The target is the low molecular weight protein-tyrosine-phosphatase Etp from Corynebacterium.

Target sequence: MTSVLFVCTANICRSPLAEALWRHRGFQASSAGVAARNGLPMHELSLAELRRRGVPAAPQSGDSSGSQPGTSRLATAREIREADVVLCMEAEHRAALTRIAPAAIAKTFTLPEYAAILRDHPGSTPREAHRKRRGYQESDIADPIGGTAEDFKECADRIDALLDVIGQHMA

Starting minibinder sequence: DEEEEELEEQIREVLEEYGDDPESLFFALLEFLESKDEELRRLGERVIRVLKENNSDEEWRRIVRKLEELLRRRRERRRSR

All structures and binding changes described here are computed predictions, not laboratory measurements.

The first variant introduces Y18Q, S24G, E39D and L40A into the starting binder, the initial working design. Y18 hydrogen-bonds to the backbone of target A103 and A106, S24 bonds to target R131, E39 grazes target R99, and L40 rests against target T98 and P102. These substitutions are expected to weaken the complex greatly and are dropped. No reliable pose emerges, possibly because hydrogen bonding and nonpolar bulk are reduced together.

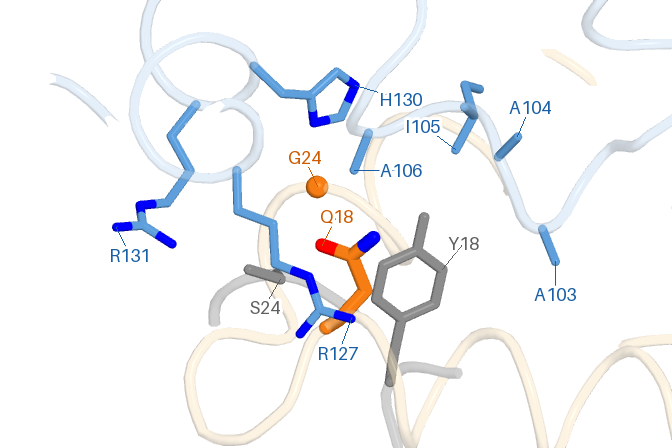
Y18Q and S24G, overlaid on the earlier pose near target A103, A106 and R131, with old side chains gray, new ones orange and target residues blue. Here and below, any dashes link polar atoms that lie close in one sampled model; a bond that most other predictions lack is treated as absent in the text.

The next variant carries E23Y, F27Y, A28L and E34Q. Binder E23 and F27 contact target R131, A28 brushes target I105 and H130, and E34 forms a salt bridge with target R134. Predicted association is disfavored relative to the working design. L28 presses on target I105 and Q34 hydrogen-bonds to target R134, while Y18 loses part of its contact with the target loop. Crowding by leucine or the missing charges could be responsible.

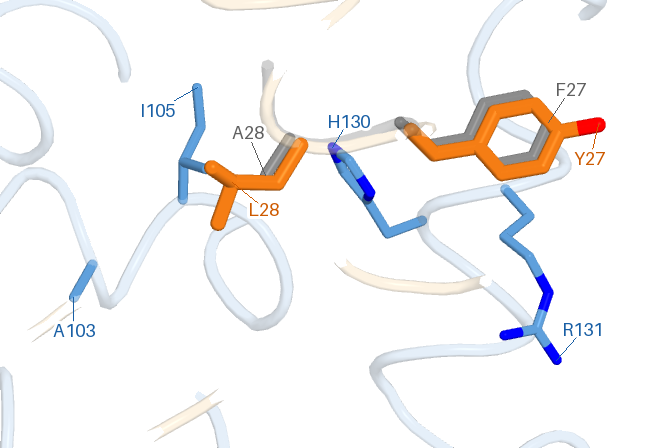
A28L and F27Y beside target I105, H130 and R131.

V14I, Y18F, E23I and E31G follow. Binder V14 and Y18 meet target A103, E23 pairs with target R131, and E31 engages target R94, I105, H130 and R133. The set leaves the modelled hold much looser. The binder shifts, F18 makes no backbone hydrogen bonds, and G31 has no stable contact, suggesting that too many polar anchors are removed at once.

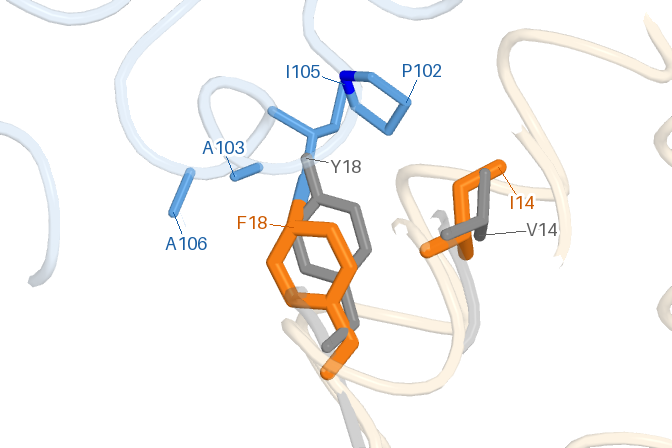
Y18F and V14I near target P102 and I105, with the old binder overlaid on the new pose.

V14I and E23I are then tested as a pair, at the contacts with target A103 and R131. They are expected to leave the complex about as stable and are not kept. Each isoleucine lies against its predecessor's partner. The E23 salt bridge thus appears dispensable, and the preceding loss probably involves Y18F, E31G or both.

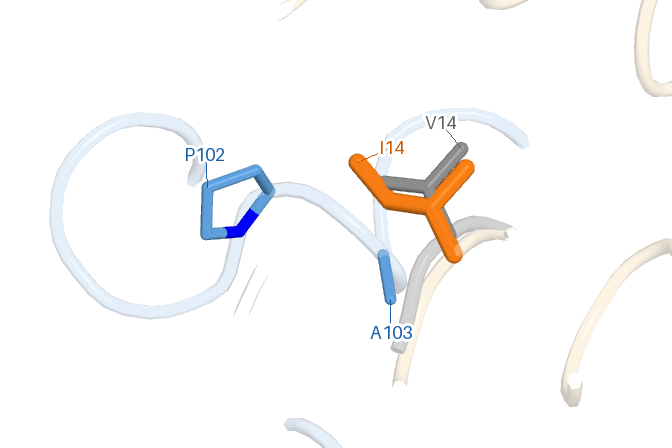
V14I beside target P102 and A103.

E17Q and D37S neutralize the binder acids paired with target R127 and R99, respectively. Predicted association is on par with the working design, which is retained. Both salt bridges disappear, but Q17 keeps a backbone hydrogen bond with target R127 and S37 still touches target R99, which may suffice.

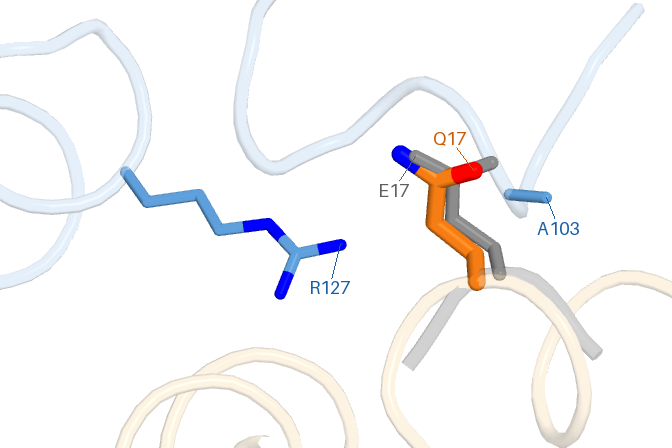
E17Q beside target A103 and R127.

Another variant combines Y18F, F27Y, L30R and E31D. Binder Y18 bonds to the target backbone, F27 lies against target R131, L30 skims target R134, and E31 reaches target H130 and R133, among others. The computed hold stays roughly as it was, and nothing is adopted. F18 nestles against target I105, A106 and R127, Y27 keeps its partner, R30 meets target R134, and D31 bridges to target R133 and R134. A ring at binder position 18 and an acid at 31 seem sufficient here, casting suspicion on the earlier E31G.

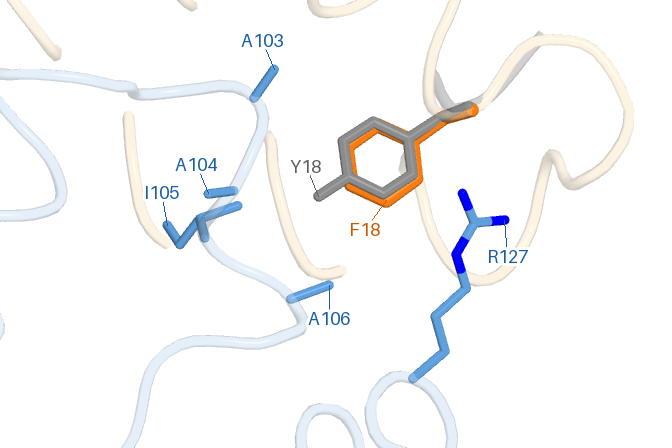
Y18F among target I105, A106 and R127.

E13Q, E17R, Y18K and S24E alter residues that contact target R81, R127, A103 and R131, respectively. They are expected to weaken the complex severely. The binder cannot be placed with confidence, plausibly because it loses an aromatic ring and brings two positive charges toward target R127.

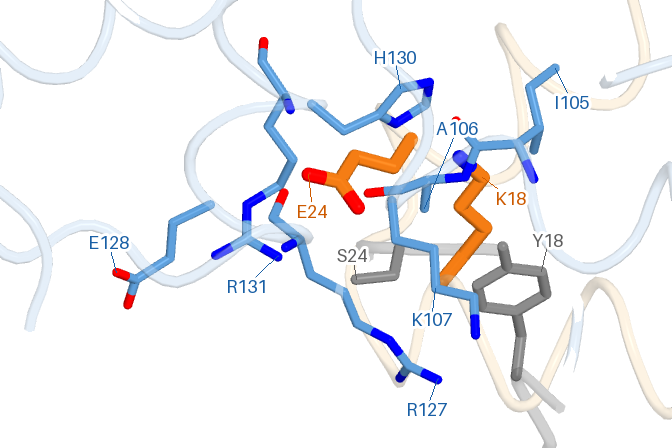
Y18K and S24E, overlaid on the earlier pose near target A106, R127 and R131.

Q10N, L30R, L51V and R74V come next. Binder Q10 touches target P102 and L30 skims target R134, whereas L51 and R74 have no persistent target contact. Predicted association is favored, and this variant becomes the working design. N10 stays on target P102, R30 lies along target R134 despite their like charges, and E13 gains packing against target R81. These contacts do not clearly explain the gain, and no single substitution can be credited.

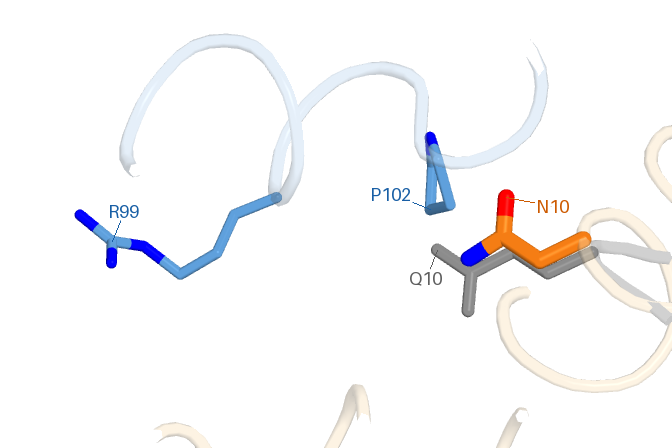
Q10N beside target R99 and P102.

N10K and A28E place charges where the binder touches target P102 and brushes target I105 and H130. The pair leaves the predicted hold far looser, with no dependable pose. Burying charged groups against proline and isoleucine would be costly, a likely explanation.

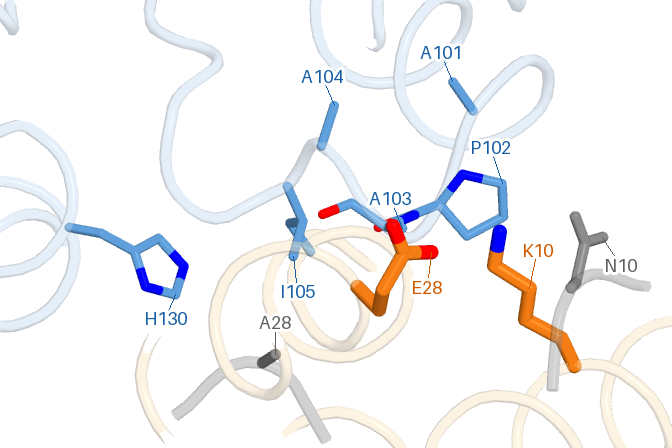
A28E and N10K, overlaid on the earlier pose near target P102, I105 and H130.

F32Y and L43N change two binder residues that cover target P102, with F32 also reaching target I105. Modelled association is strongly disfavored relative to the working design. No convincing arrangement is found, perhaps because the added polar groups lack hydrogen-bond partners on this nonpolar patch.

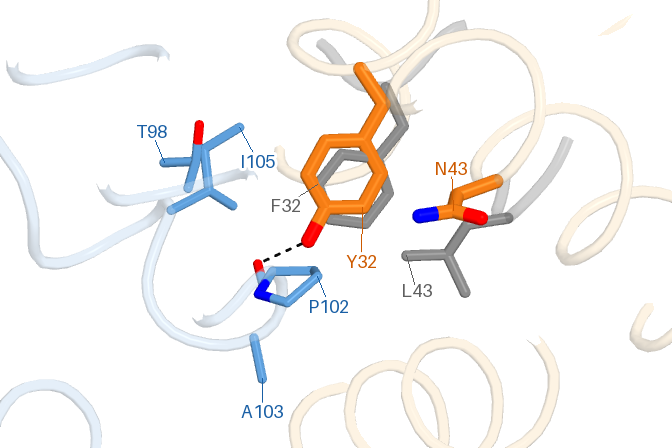
F32Y and L43N around target P102 and I105.

The next set is N10Y, E17D, S24Q and A28G. Binder N10, E17 and S24 contact target P102, R127 and R131, respectively, and A28 sits at the edge of target I105. The set is expected to weaken the complex greatly, and the pose is uncertain. Larger side chains at positions 10 and 24 may fit poorly, and glycine may destabilize the second helix.

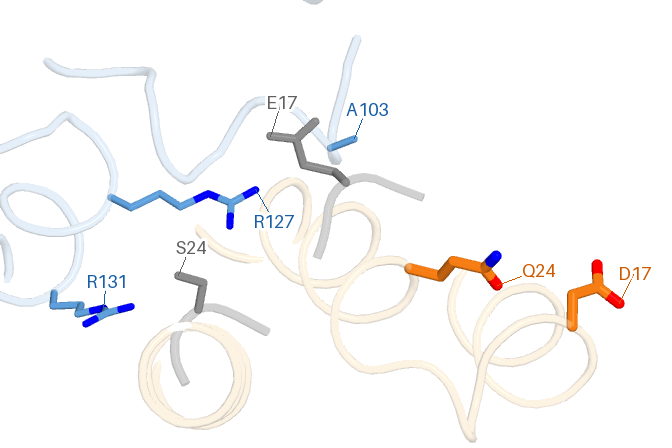
E17D and S24Q, overlaid on the earlier pose near target R127 and R131.

N10R, E13Q, E17I and R30L replace the binder's partners for target P102, R81, R127 and R134, in that order. They leave the computed hold much looser. R10 adds a hydrogen bond to the backbone of target R99, I17 meets target A103 and L30 stays on target R134, but the salt bridges from positions 13 and 17 vanish. Removing both acids may be harder to tolerate than removing E17 was earlier.

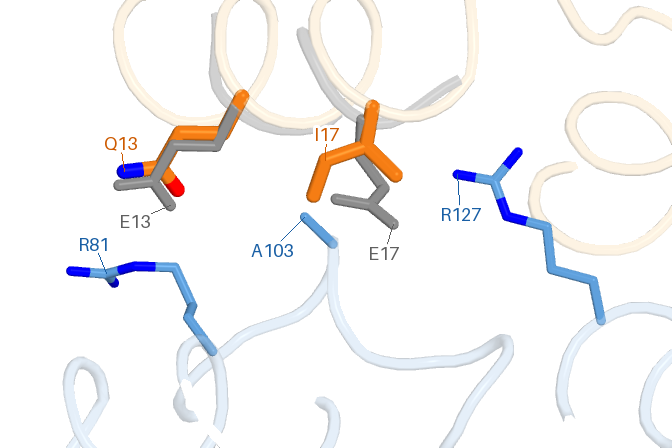
E17I and E13Q near target R81, A103 and R127.

E13W, V14K, R30W and E31Y affect binder contacts with target R81, A103, R134 and R133, respectively. The complex is expected to be far weaker, and no trustworthy pose results. Bulky rings replacing two acids, and a lysine facing a nonpolar loop residue, are both plausible causes.

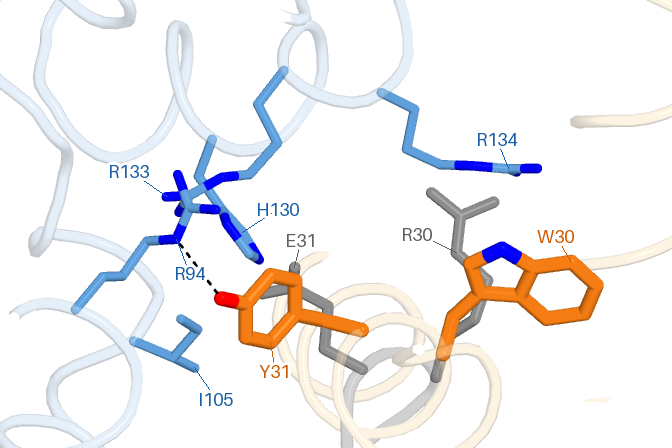
E31Y and R30W near target H130, R133 and R134.

E17Q, Y18M, R30T and L43D are applied where the binder meets target R127, A103, R134 and P102, respectively. Predicted association is heavily disfavored, and the binding geometry is unresolved. Since E17Q was tolerated before, likelier causes include the lost ring at position 18 and a charge introduced against the target proline.

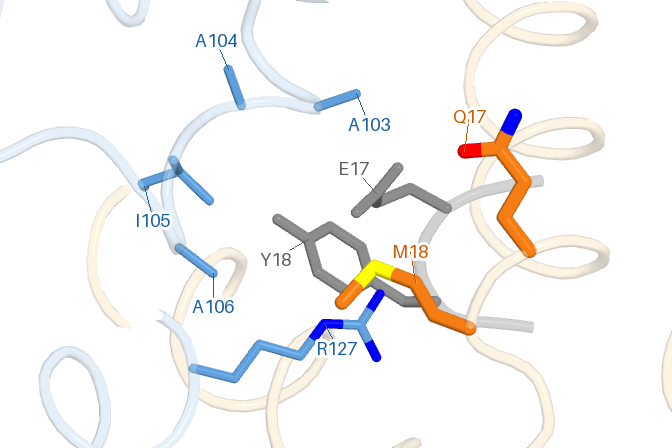
Y18M and E17Q, overlaid on the earlier pose near target A103, A106 and R127.

Another variant carries N10A, E13K, D21Y and L40K. Binder N10 and L40 flank target P102, E13 pairs with target R81, and D21 pairs with target R127 and R131. The modelled hold becomes far looser, without a reliable pose. Removing two acids and adding two lysines probably suits this arginine-rich surface poorly.

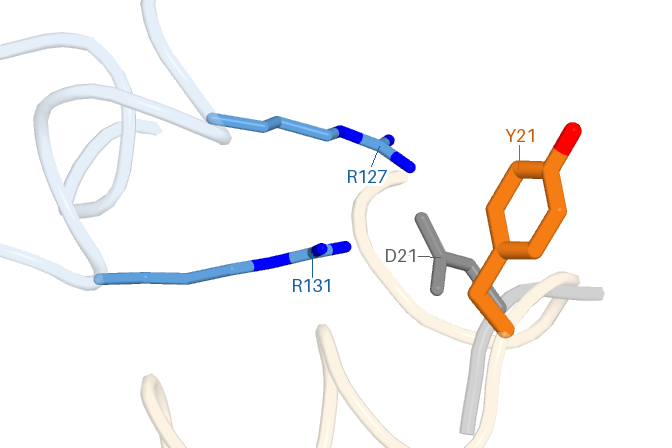
D21Y, overlaid on the earlier pose near target R127 and R131.

V14I and E39F change one binder residue that rests on target A103 and one with no stable target contact. The pair is expected to strengthen the complex and joins the working design. I14 remains on target A103 and F39 now lies against target R99, although E13 loses its packing on target R81. Aromatic rings can stack on arginine, and V14I brought no gain alongside E23I, so E39F may be the larger contributor, though it is not tested alone.

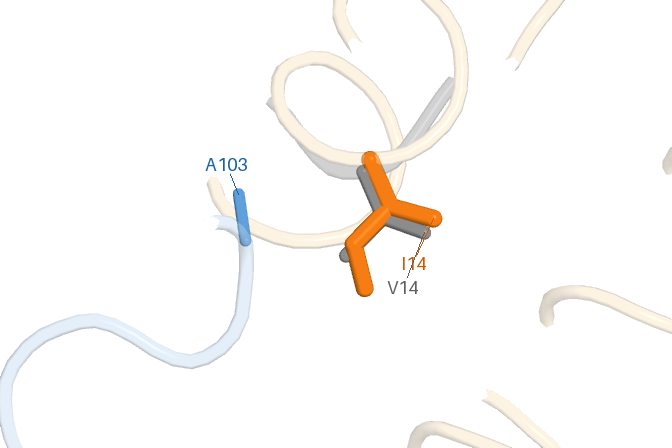
V14I beside target A103.

E13W, E17L, R30Q and F39E replace the binder's salt bridges to target R81 and R127 and its side chains against target R134 and R99. Computed association is strongly disfavored relative to the working design. W13, L17 and Q30 all touch the target, but both bridges are gone, E39 makes no lasting contact, and binder E6 loses its pairing with target R99. The new packing apparently cannot offset these losses.

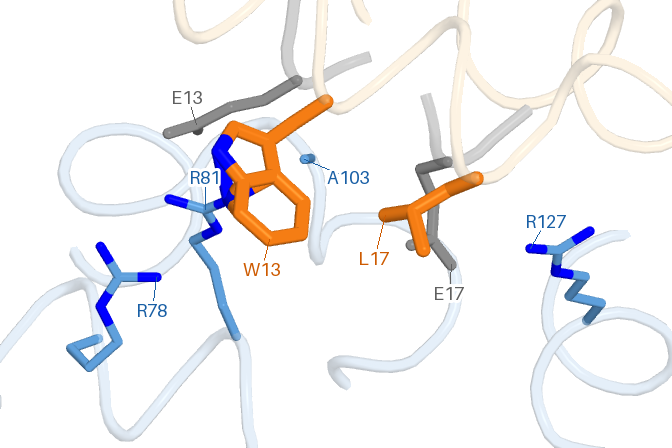
E17L and E13W near target R81, A103 and R127.

F32P and E34P fall in the binder's second helix, where F32 covers target P102 and I105 and E34 pairs with target R134. They leave the predicted hold much looser, with no credible pose. Proline cannot donate a backbone hydrogen bond, so the pair probably disrupts the helix as well as removing those contacts.

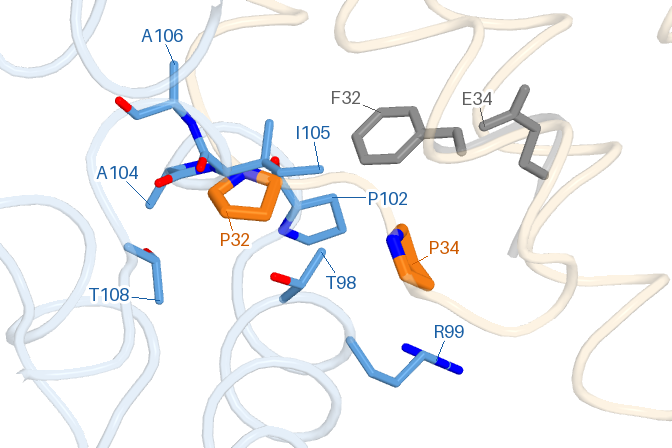
F32P and E34P, overlaid on the earlier pose near target P102 and I105.

The best design overall carries Q10N, V14I, L30R, E39F, L51V and R74V, and is predicted to bind better than the starting binder.

Final sequence: DEEEEELEENIREILEEYGDDPESLFFALREFLESKDEFLRRLGERVIRVVKENNSDEEWRRIVRKLEELLRRVRERRRSR

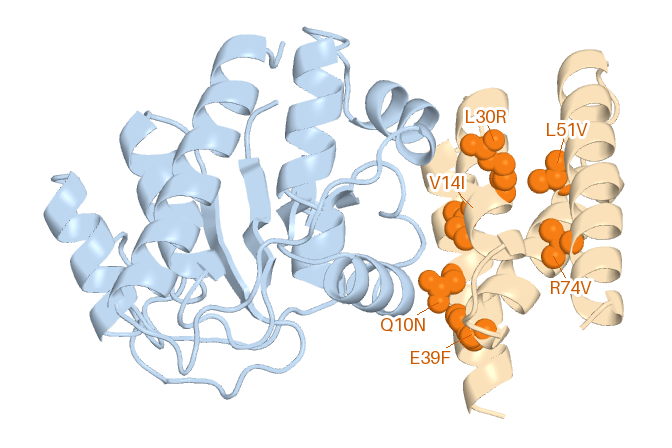
The whole final complex, with the target pale blue, the binder pale orange and side chains that differ from the start as orange spheres.

The predictions favor a binder that covers the target's P102 to A106 loop with mainly nonpolar side chains: valine or isoleucine at position 14, an aromatic ring at 18, phenylalanine at 32 and leucines at 40 and 43. Around this core, binder acids at 6, 13, 21, 31 and 34 meet target arginines, while rings at 27 and 39 lie against target R131 and R99. The best design also has a neutral amide at 10 and small residues at 24 and 28. The acids at 17, 23 and 37 appear more replaceable.

Because substitutions were always combined, these preferences are inferences. The predictions disfavor charged or more polar side chains in the nonpolar core, nonaromatic residues at 18, sets that remove the acid at 13 or 31, and glycine or proline in the second helix.